Design review of a nanobody against a NIPSNAP protein

The starting design is a 113-residue nanobody (VHH) with no reliably predicted position on its target, a NIPSNAP protein. Every statement about binding here comes from a prediction, and the structures too are computed rather than measured.

Target sequence: MLHLMYLYKPTLRARRDLTAFWQWVSDRDKWFYGRLSMAQNKRWYIRTVGEDDYCLEHYVSFADSEALGEYCKSVVELCEGPEWSNRYIEQQDWWDIMDYRLLTDAPLPVN

Starting design: QVQLQESGGGLVQPGGSLRLSCAASGTTFRPLFMGWYRQAPGKERELVASILNDSITFYAESVEGRFTISRDNVKNTLYLQMNSLKPEDTAMYYCRDFQSNSWGQGTQVTVSS

Predicted structure:
């Protein structure tokens, strides 16, 4: 499988009202992934410990490179759609996008 | 914040070639989704090509087979190789990081005899 990891840093506004922040994340997640059936095993993790640690790691998985290609095409189409500008402006109030990673399953060692 | 700077535009005859470059910088940020857009006078910006990381590519029908998007992850630079250029390819070309919605300032491509 292929995996995308998104790293987000919540803003001060988000950290001052975590209930509103996570409600916003949930609502955005439904919109963003609403037509992205190739996106599997969506997971959210919070980096803990220390004052620099309230960053979010978000993982999404794809069966193969074809599914990832369909995802990329669909995201570009979403970026051209009528909601993107408003959603982009809105997300700036809640988080900064810090990093991305593309990962694949490690091959099993020869034992 | 991602910062993007295009270069490589210019004047070229029909059938000619150009290679555009987009240098991406920012502290530790490495863009995953990038693309090239173009805007002809009096028209809206349109997507020309996009790439995930350095391997998964998509092209507008109008440029497929003529343009090639690629990326050097070591240099953090996005490229657009434009071959068999036509007058209708004349536009300001912009690179974009989709996730941060960052845009470059653009580089002009003019195709005329």
């Amino acid at each position: 499988m292929l995996h995308l990891m998104y790293l987000y840093k919540p803003t001060l506004r988000a950290r001052r009202d975590l209930t509103a922040f996570w409600q916003w994340v949930s609502d955005r997640d439904k919109w963003f992934y609403g037509r992205l059936s190739m996106a599997q095993n969506k997971r959210w993790y919070i980096r803990t410990v220390g004052e620099d640690d309230y960053c979010l790691e978000h993982y999404v998985s794809f069966a193969d490179s074809e599914a990832l290609g369909e995802y990329c095409k669909s995201v570009v189409e979403l970026c051209e759609g009528p909601e993107w500008s408003n959603r982009y402006i809105e997300q700036q109030d809640w988080w900064d996008i810090m990093d991305y990673r593309l990962l694949t399953d490690a091959p099993l060692p020869v034992n | 914040q991602v910062q993007l700077q295009e270069s490589g535009g210019g004047l070229v005859q029909p059938g000619g070639s150009l290679r555009l470059s987009c240098a991406a910088s920012g502290t530790t940020f490495r863009p995953l989704f990038m693309g090239w857009y173009r805007q002809a006078p009096g028209k809206e910006r349109e997507l020309v090509a996009s790439i995930l990381n350095d391997s998964i590519t998509f092209y507008a029908e109008s440029v497929e087979g003529r343009f090639t998007i690629s990326r050097d992850n070591v240099k953090n630079t996005l490229y657009l190789q434009m071959n068999s250029l036509k007058p209708e390819d004349t536009a300001m070309y912009y690179c974009r990081d989709f996730q941060s919605n960052s845009w470059g300032q653009g580089t002009q491509v003019t195709v005329s005899s």

Residues are numbered sequentially along each chain, not by an antibody scheme. Each candidate makes substitutions in the template, the best binder so far, and is compared with it.

1. As a result of changing serine 100 to valine and asparagine 101 to arginine, predicted affinity falls. Two small polar CDR3 residues give way to a branched hydrophobic one and a long cationic one. Neither version has a dependable placement, so contacts cannot explain the decline. The starting design remains the template.

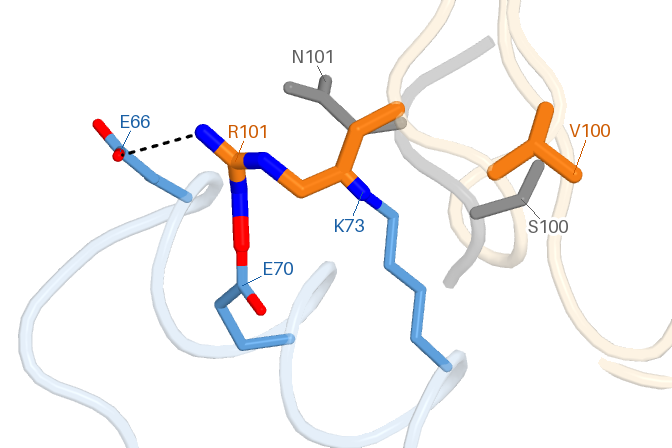
Serine 100 to valine and asparagine 101 to arginine, with the old binder overlaid on the new pose, old side chains gray, new ones orange and target Glu66, Glu70 and Lys73 blue. Only one of the repeated predictions is pictured each time, with dashes for its possible hydrogen bonds; the text follows the consensus of the predictions, so the two can differ.

2. On this prediction, leucine 32 to tyrosine with phenylalanine 33 to asparagine would make binding weaker. Both make CDR1 more polar, which may remove useful hydrophobic surface, but the binder's position stays uncertain. Neither is kept.

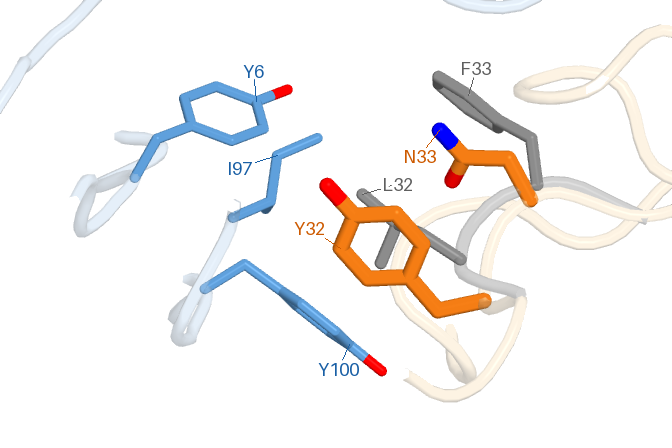
Leucine 32 to tyrosine and phenylalanine 33 to asparagine, with the old binder overlaid on the new pose beside target Tyr6, Ile97 and Tyr100.

3. Put simply, changing serine 50 to aspartate and leucine 52 to phenylalanine is expected to make the binder stick less tightly. CDR2 gains a negative charge and an aromatic ring, with no trustworthy complex to show which matters. The template stands.

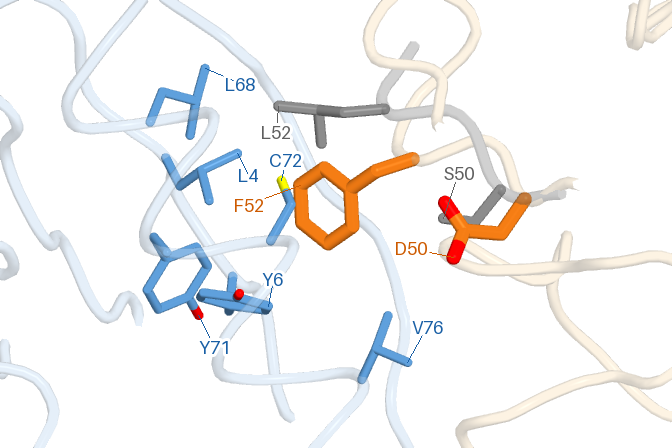
Serine 50 to aspartate and leucine 52 to phenylalanine, with target Leu68, Tyr71, Cys72 and Val76.

4. Once isoleucine 56 is changed to valine, the binder is predicted to bind about as before. It now has a definite placement, with Val56 in CDR2 resting against Leu68 on a target helix. The two aliphatic side chains suit each other, but no clear advantage follows, and Ile56 stays.

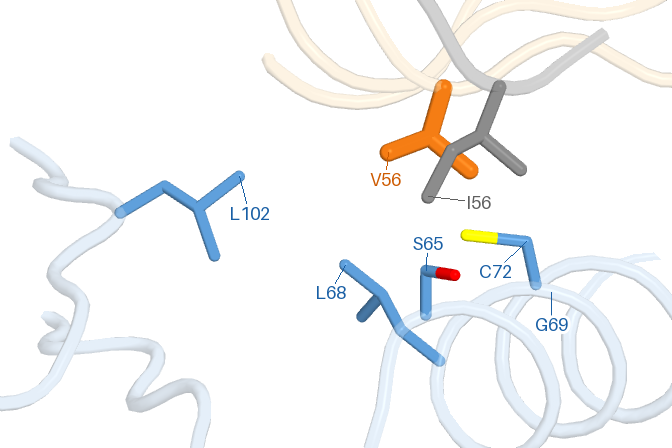
Isoleucine 56 to valine, with target Ser65, Leu68, Gly69 and Cys72.

5. As a result of changing glutamine 99 to leucine and serine 100 to glycine, predicted affinity rises greatly. Where the template has no settled position, this CDR3 lays Leu99 against target Tyr100, a strand residue, and makes a backbone hydrogen bond from Gly100 to target Tyr88, on a helix. Leucine offers the ring a nonpolar surface, and glycine may let the loop bend into place, though this candidate cannot separate their contributions. It becomes the template.

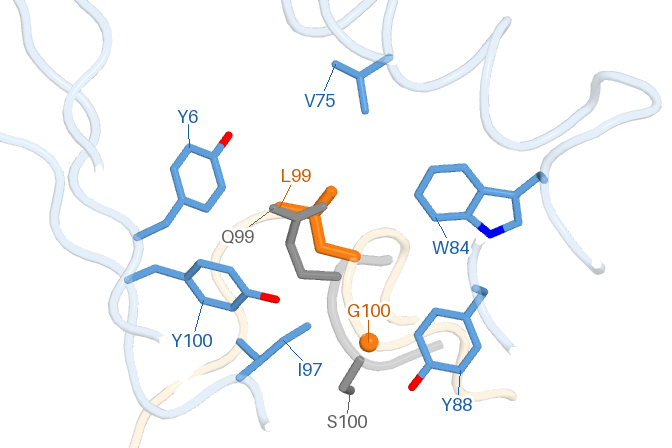
Glutamine 99 to leucine and serine 100 to glycine, with target Trp84, Tyr88 and Tyr100.

6. On this prediction, arginine 30 to tyrosine with leucine 99 to valine would make binding much weaker. In the template, Arg30 of CDR1 only grazes target Tyr100, while Leu99 sits against it. Afterward the binder cannot be placed reliably. The shorter valine may fail to reach the ring, but the new tyrosine could also be responsible. Both are dropped.

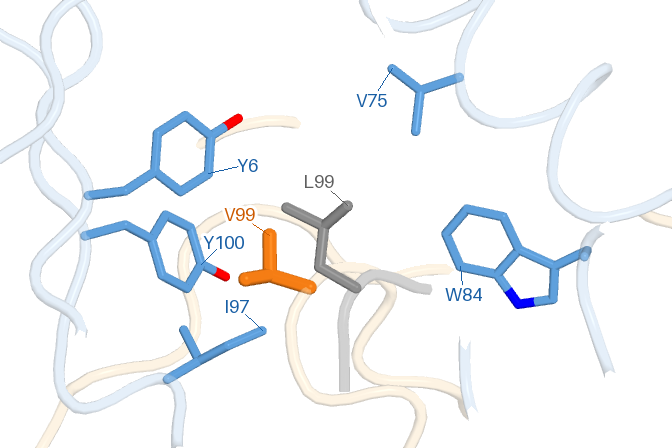
Leucine 99 to valine, with target Tyr6, Trp84 and Tyr100.

7. Put simply, changing phenylalanine 29 to leucine and asparagine 101 to leucine leaves the modelled binder sticking about as before. In CDR1, Leu29 keeps target Ile97, Asp99 and Tyr100 but gives up Met98. In CDR3, Leu101 lies against target Ser85 and Tyr88 and cannot reproduce the asparagine's hydrogen bond to Trp84. The backbone bond of binder Gly100 switches from target Tyr88 to Trp84, and binder Arg96 settles against target Cys79. The substitutions may be neutral or may offset each other, and the template is unchanged.

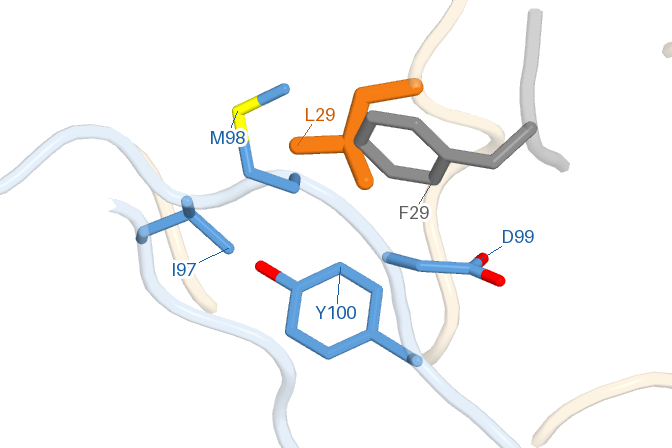
Phenylalanine 29 to leucine, with target Ile97, Met98, Asp99 and Tyr100.

8. Once arginine 96 is changed to methionine, the binder is predicted to bind more loosely. This CDR3 arginine only brushes target Cys79 and Trp84, whereas methionine leans on Tyr88 and the binder shifts. Binder Asp97 and the Leu32 backbone gain hydrogen bonds to target Tyr100, and binder Leu47 meets target Val76. However, binder Phe29 leaves target Met98, Leu32 leaves target Leu4, and framework Tyr37 loses its hydrogen bond to target Glu80. The arginine may help maintain a better overall orientation, and it stays.

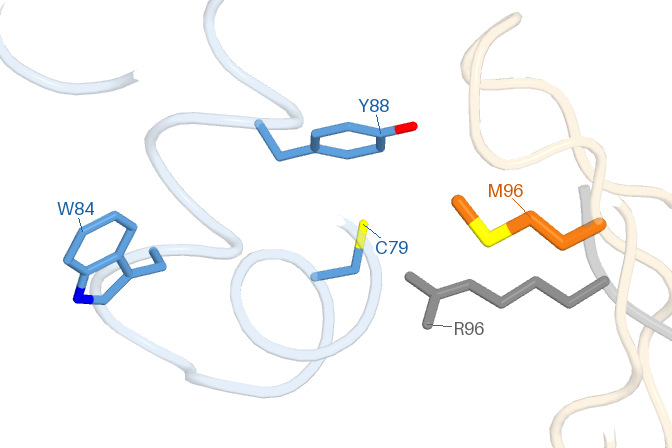
Arginine 96 to methionine, with target Cys79, Trp84 and Tyr88.

9. As a result of changing phenylalanine 33 to tyrosine and phenylalanine 98 to tyrosine, predicted affinity drops sharply. In the template, Phe33 of CDR1 covers target Cys72, Val75 and Val76, and Phe98 of CDR3 covers target Val76 and Cys79. The candidate has no dependable placement. Burying hydroxyl groups against this nonpolar helical face is plausibly costly, although neither substitution is tested alone. The template stands.

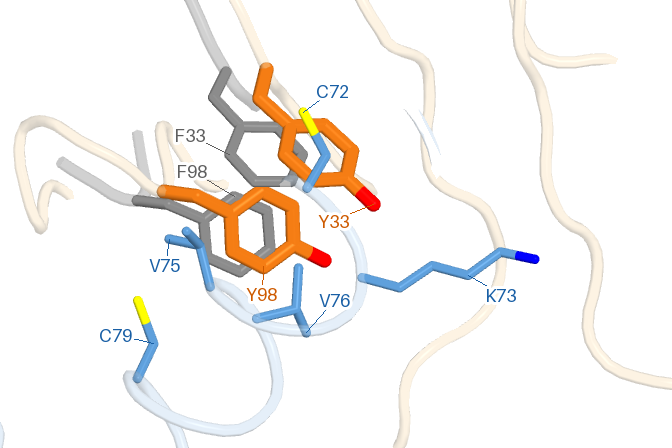
Phenylalanine 33 to tyrosine and phenylalanine 98 to tyrosine, with target Cys72, Val75, Val76 and Cys79.

10. On this prediction, phenylalanine 98 to glycine would make binding far weaker. The ring that covers target Val76 and Cys79 disappears, and the binder's position becomes uncertain. This single substitution suggests that Phe98 is a hydrophobic anchor, though glycine may also loosen the loop. Phe98 is retained.

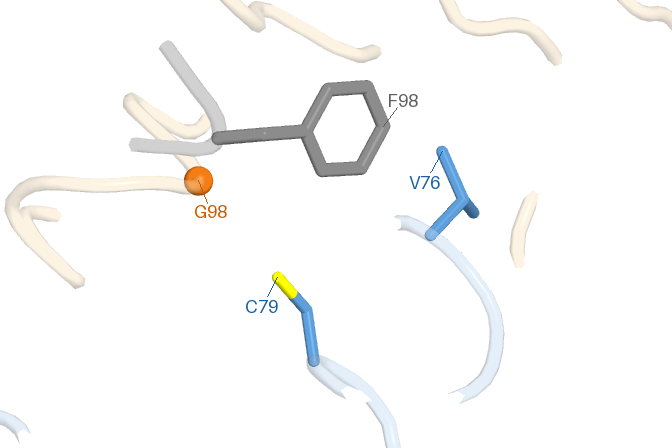
Phenylalanine 98 to glycine, with target Val76 and Cys79.

11. Put simply, phenylalanine 29 to leucine alone is expected to make the binder stick more tightly. Leu29 again holds target Ile97, Asp99 and Tyr100 while releasing Met98. The smaller side chain may fit this strand more comfortably, but the contacts do not establish why. The comparison implies that leucine at binder position 101 cancels this benefit in candidate 7. Leu29 enters the template.

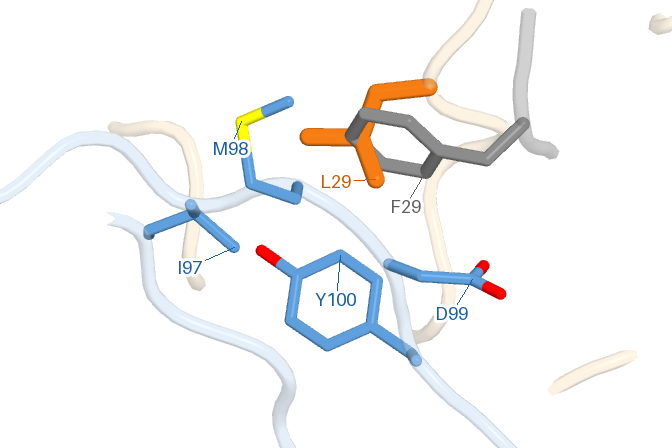
Phenylalanine 29 to leucine, beside target Ile97, Met98, Asp99 and Tyr100.

12. Once phenylalanine 33 is changed to leucine, the binder is predicted to bind more tightly. Leu33 keeps target Val75 and Val76 and no longer reaches Cys72. An aromatic ring is apparently unnecessary here, and leucine may nest more easily against the valines while remaining nonpolar. This candidate becomes the template.

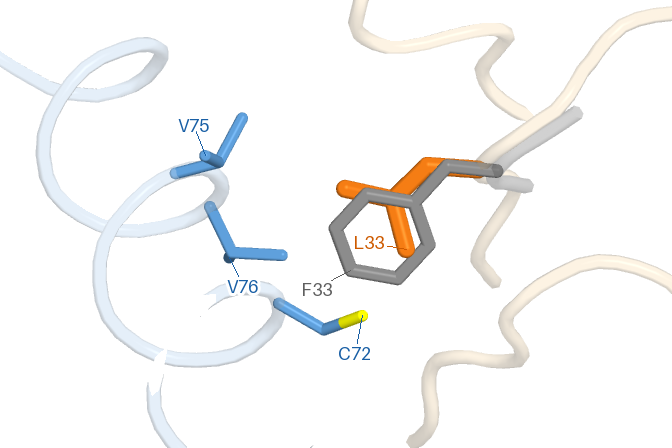
Phenylalanine 33 to leucine, with target Cys72, Val75 and Val76.

13. As a result of changing asparagine 101 to phenylalanine, much predicted affinity is lost. Asn101 hydrogen-bonds to target Trp84 and rests on Tyr88. Phenylalanine touches both of these and Ser85, and binder Leu99 also reaches target Trp84, but the hydrogen bond is gone. As with leucine in candidate 7, nonpolar bulk seems a poor exchange for a compact polar group. Asn101 stays.

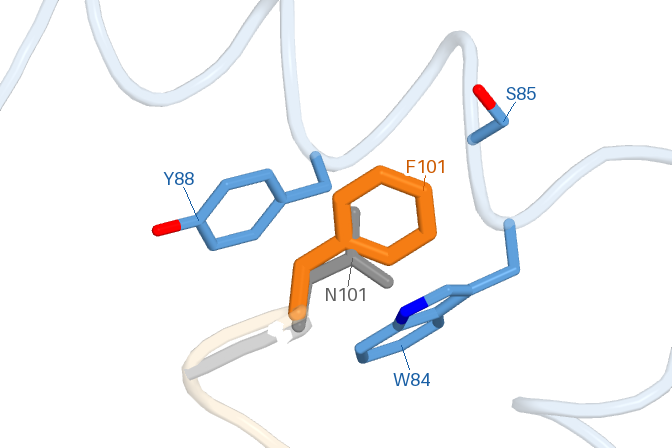
Asparagine 101 to phenylalanine, with target Trp84, Ser85 and Tyr88.

14. On this prediction, glycine 100 to serine would make binding much weaker. Restoring the original residue preserves the backbone hydrogen bond to target Tyr88, but neighboring binder Asn101 loses its bond to target Trp84. Glycine probably permits a loop shape that serves both bonds, which supports its having a share in the gain of candidate 5. Gly100 is retained.

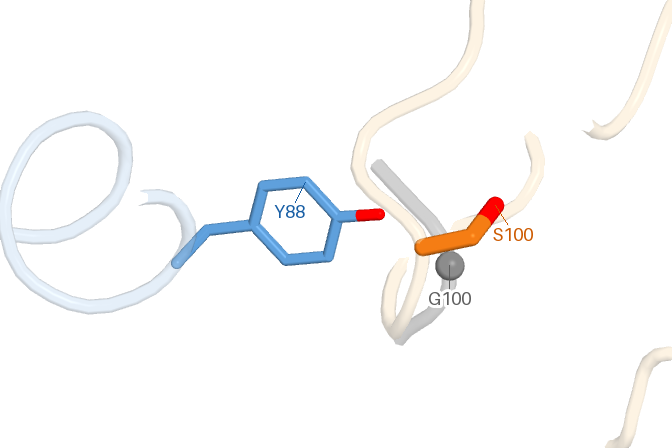
Glycine 100 to serine, with target Tyr88.

15. Put simply, leucine 99 to aspartate is expected to make the binder stick far less tightly. Packing against target Tyr100 gives way to glancing contact with Trp84, Tyr88 and Gln91. Binder Leu29 picks up target Met98, but Leu33 loses target Val76 and Asn101 loses its bond to target Trp84. A short, charged side chain probably pays to shed water among these aromatic residues and unsettles its neighbors. Leu99 stays.

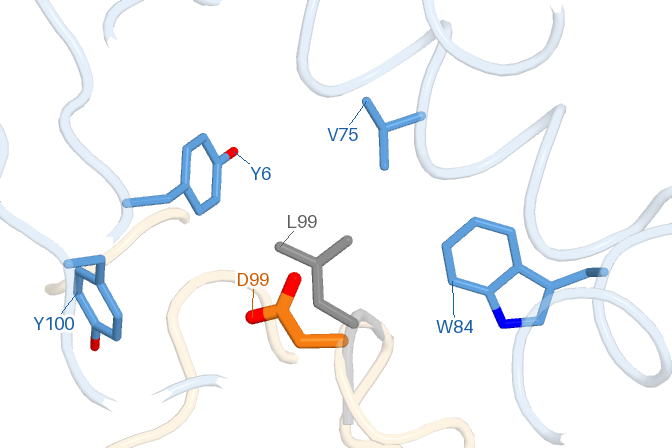
Leucine 99 to aspartate, with target Tyr6, Val75, Trp84 and Tyr100.

16. Once leucine 33 is changed to alanine and arginine 96 to tyrosine, the binder is predicted to bind much more loosely. In the current template, Leu33 meets target Val75 and Val76, while Arg96 lies against target Cys79 and hydrogen-bonds to its backbone. The candidate cannot be positioned with confidence. Alanine may be too short for the valines and tyrosine too rigid to replace arginine, but their effects cannot be separated. Neither is kept.

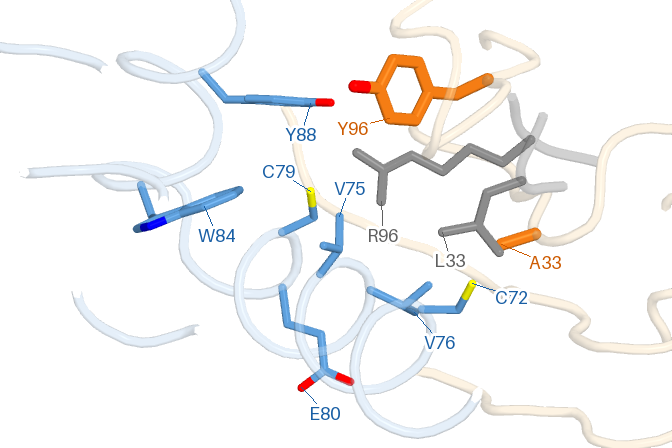
Leucine 33 to alanine and arginine 96 to tyrosine, with target Val75, Val76, Cys79 and Trp84.

17. As a result of changing leucine 52 to phenylalanine and phenylalanine 98 to tyrosine, predicted affinity falls. Binder position 52 still contacts target Leu68 and Cys72, position 98 still contacts target Val76 and Cys79, and binder Phe58 gains target Cys72. These contacts do not explain the loss, though crowding or a buried hydroxyl might. Tyr98 is at least compatible with a defined complex in this background. The template stands.

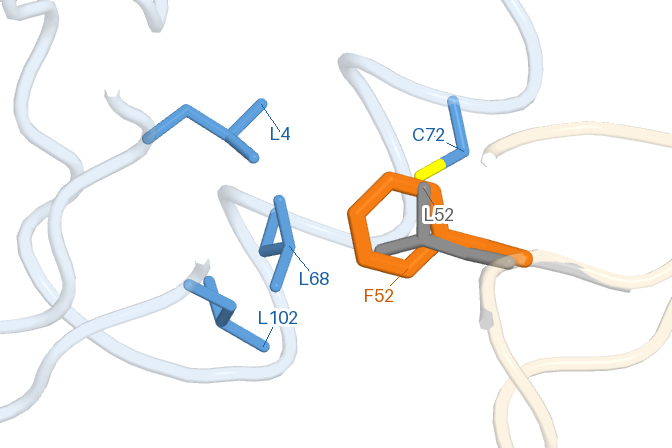
Leucine 52 to phenylalanine, with target Leu4, Leu68, Cys72 and Leu102.

The best design is candidate 12, which carries phenylalanine 29 to leucine, phenylalanine 33 to leucine, glutamine 99 to leucine and serine 100 to glycine. Its interface is confidently modelled, and it is predicted to bind far better than the starting design.

Final design: QVQLQESGGGLVQPGGSLRLSCAASGTTLRPLLMGWYRQAPGKERELVASILNDSITFYAESVEGRFTISRDNVKNTLYLQMNSLKPEDTAMYYCRDFLGNSWGQGTQVTVSS

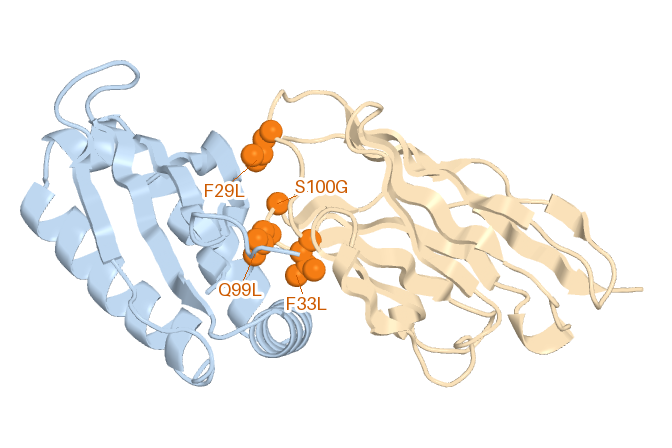
The whole final complex, with the target pale blue, the binder pale orange and side chains that differ from the start as orange spheres.

The predictions favor nonpolar coverage of the target's helical face from Leu68 to Cys79. Binder Leu52, Ile56 and Phe58 together cover target Leu68, Gly69 and Cys72, while binder Leu33 and Phe98 cover target Val75, Val76 and Cys79. On the target's strands, binder Leu29, Leu32 and Leu99 gather around target Tyr100. Leucine is preferred to phenylalanine at binder positions 29 and 33, while phenylalanine at 98 and leucine at 99 fare best among the residues tried.

They also favor a set of hydrogen bonds: binder Tyr37 to target Glu80, Arg96 to the backbone of target Cys79, the Gly100 backbone to target Tyr88, and Asn101 to target Trp84. In the binder, they argue against removing the side chain at 98, placing a negative charge at 99, adding even serine's small side chain at 100, or making 96 or 101 hydrophobic. Tyrosine at 33 or 98 and phenylalanine at 52 also look unfavorable, though that evidence comes only from paired substitutions.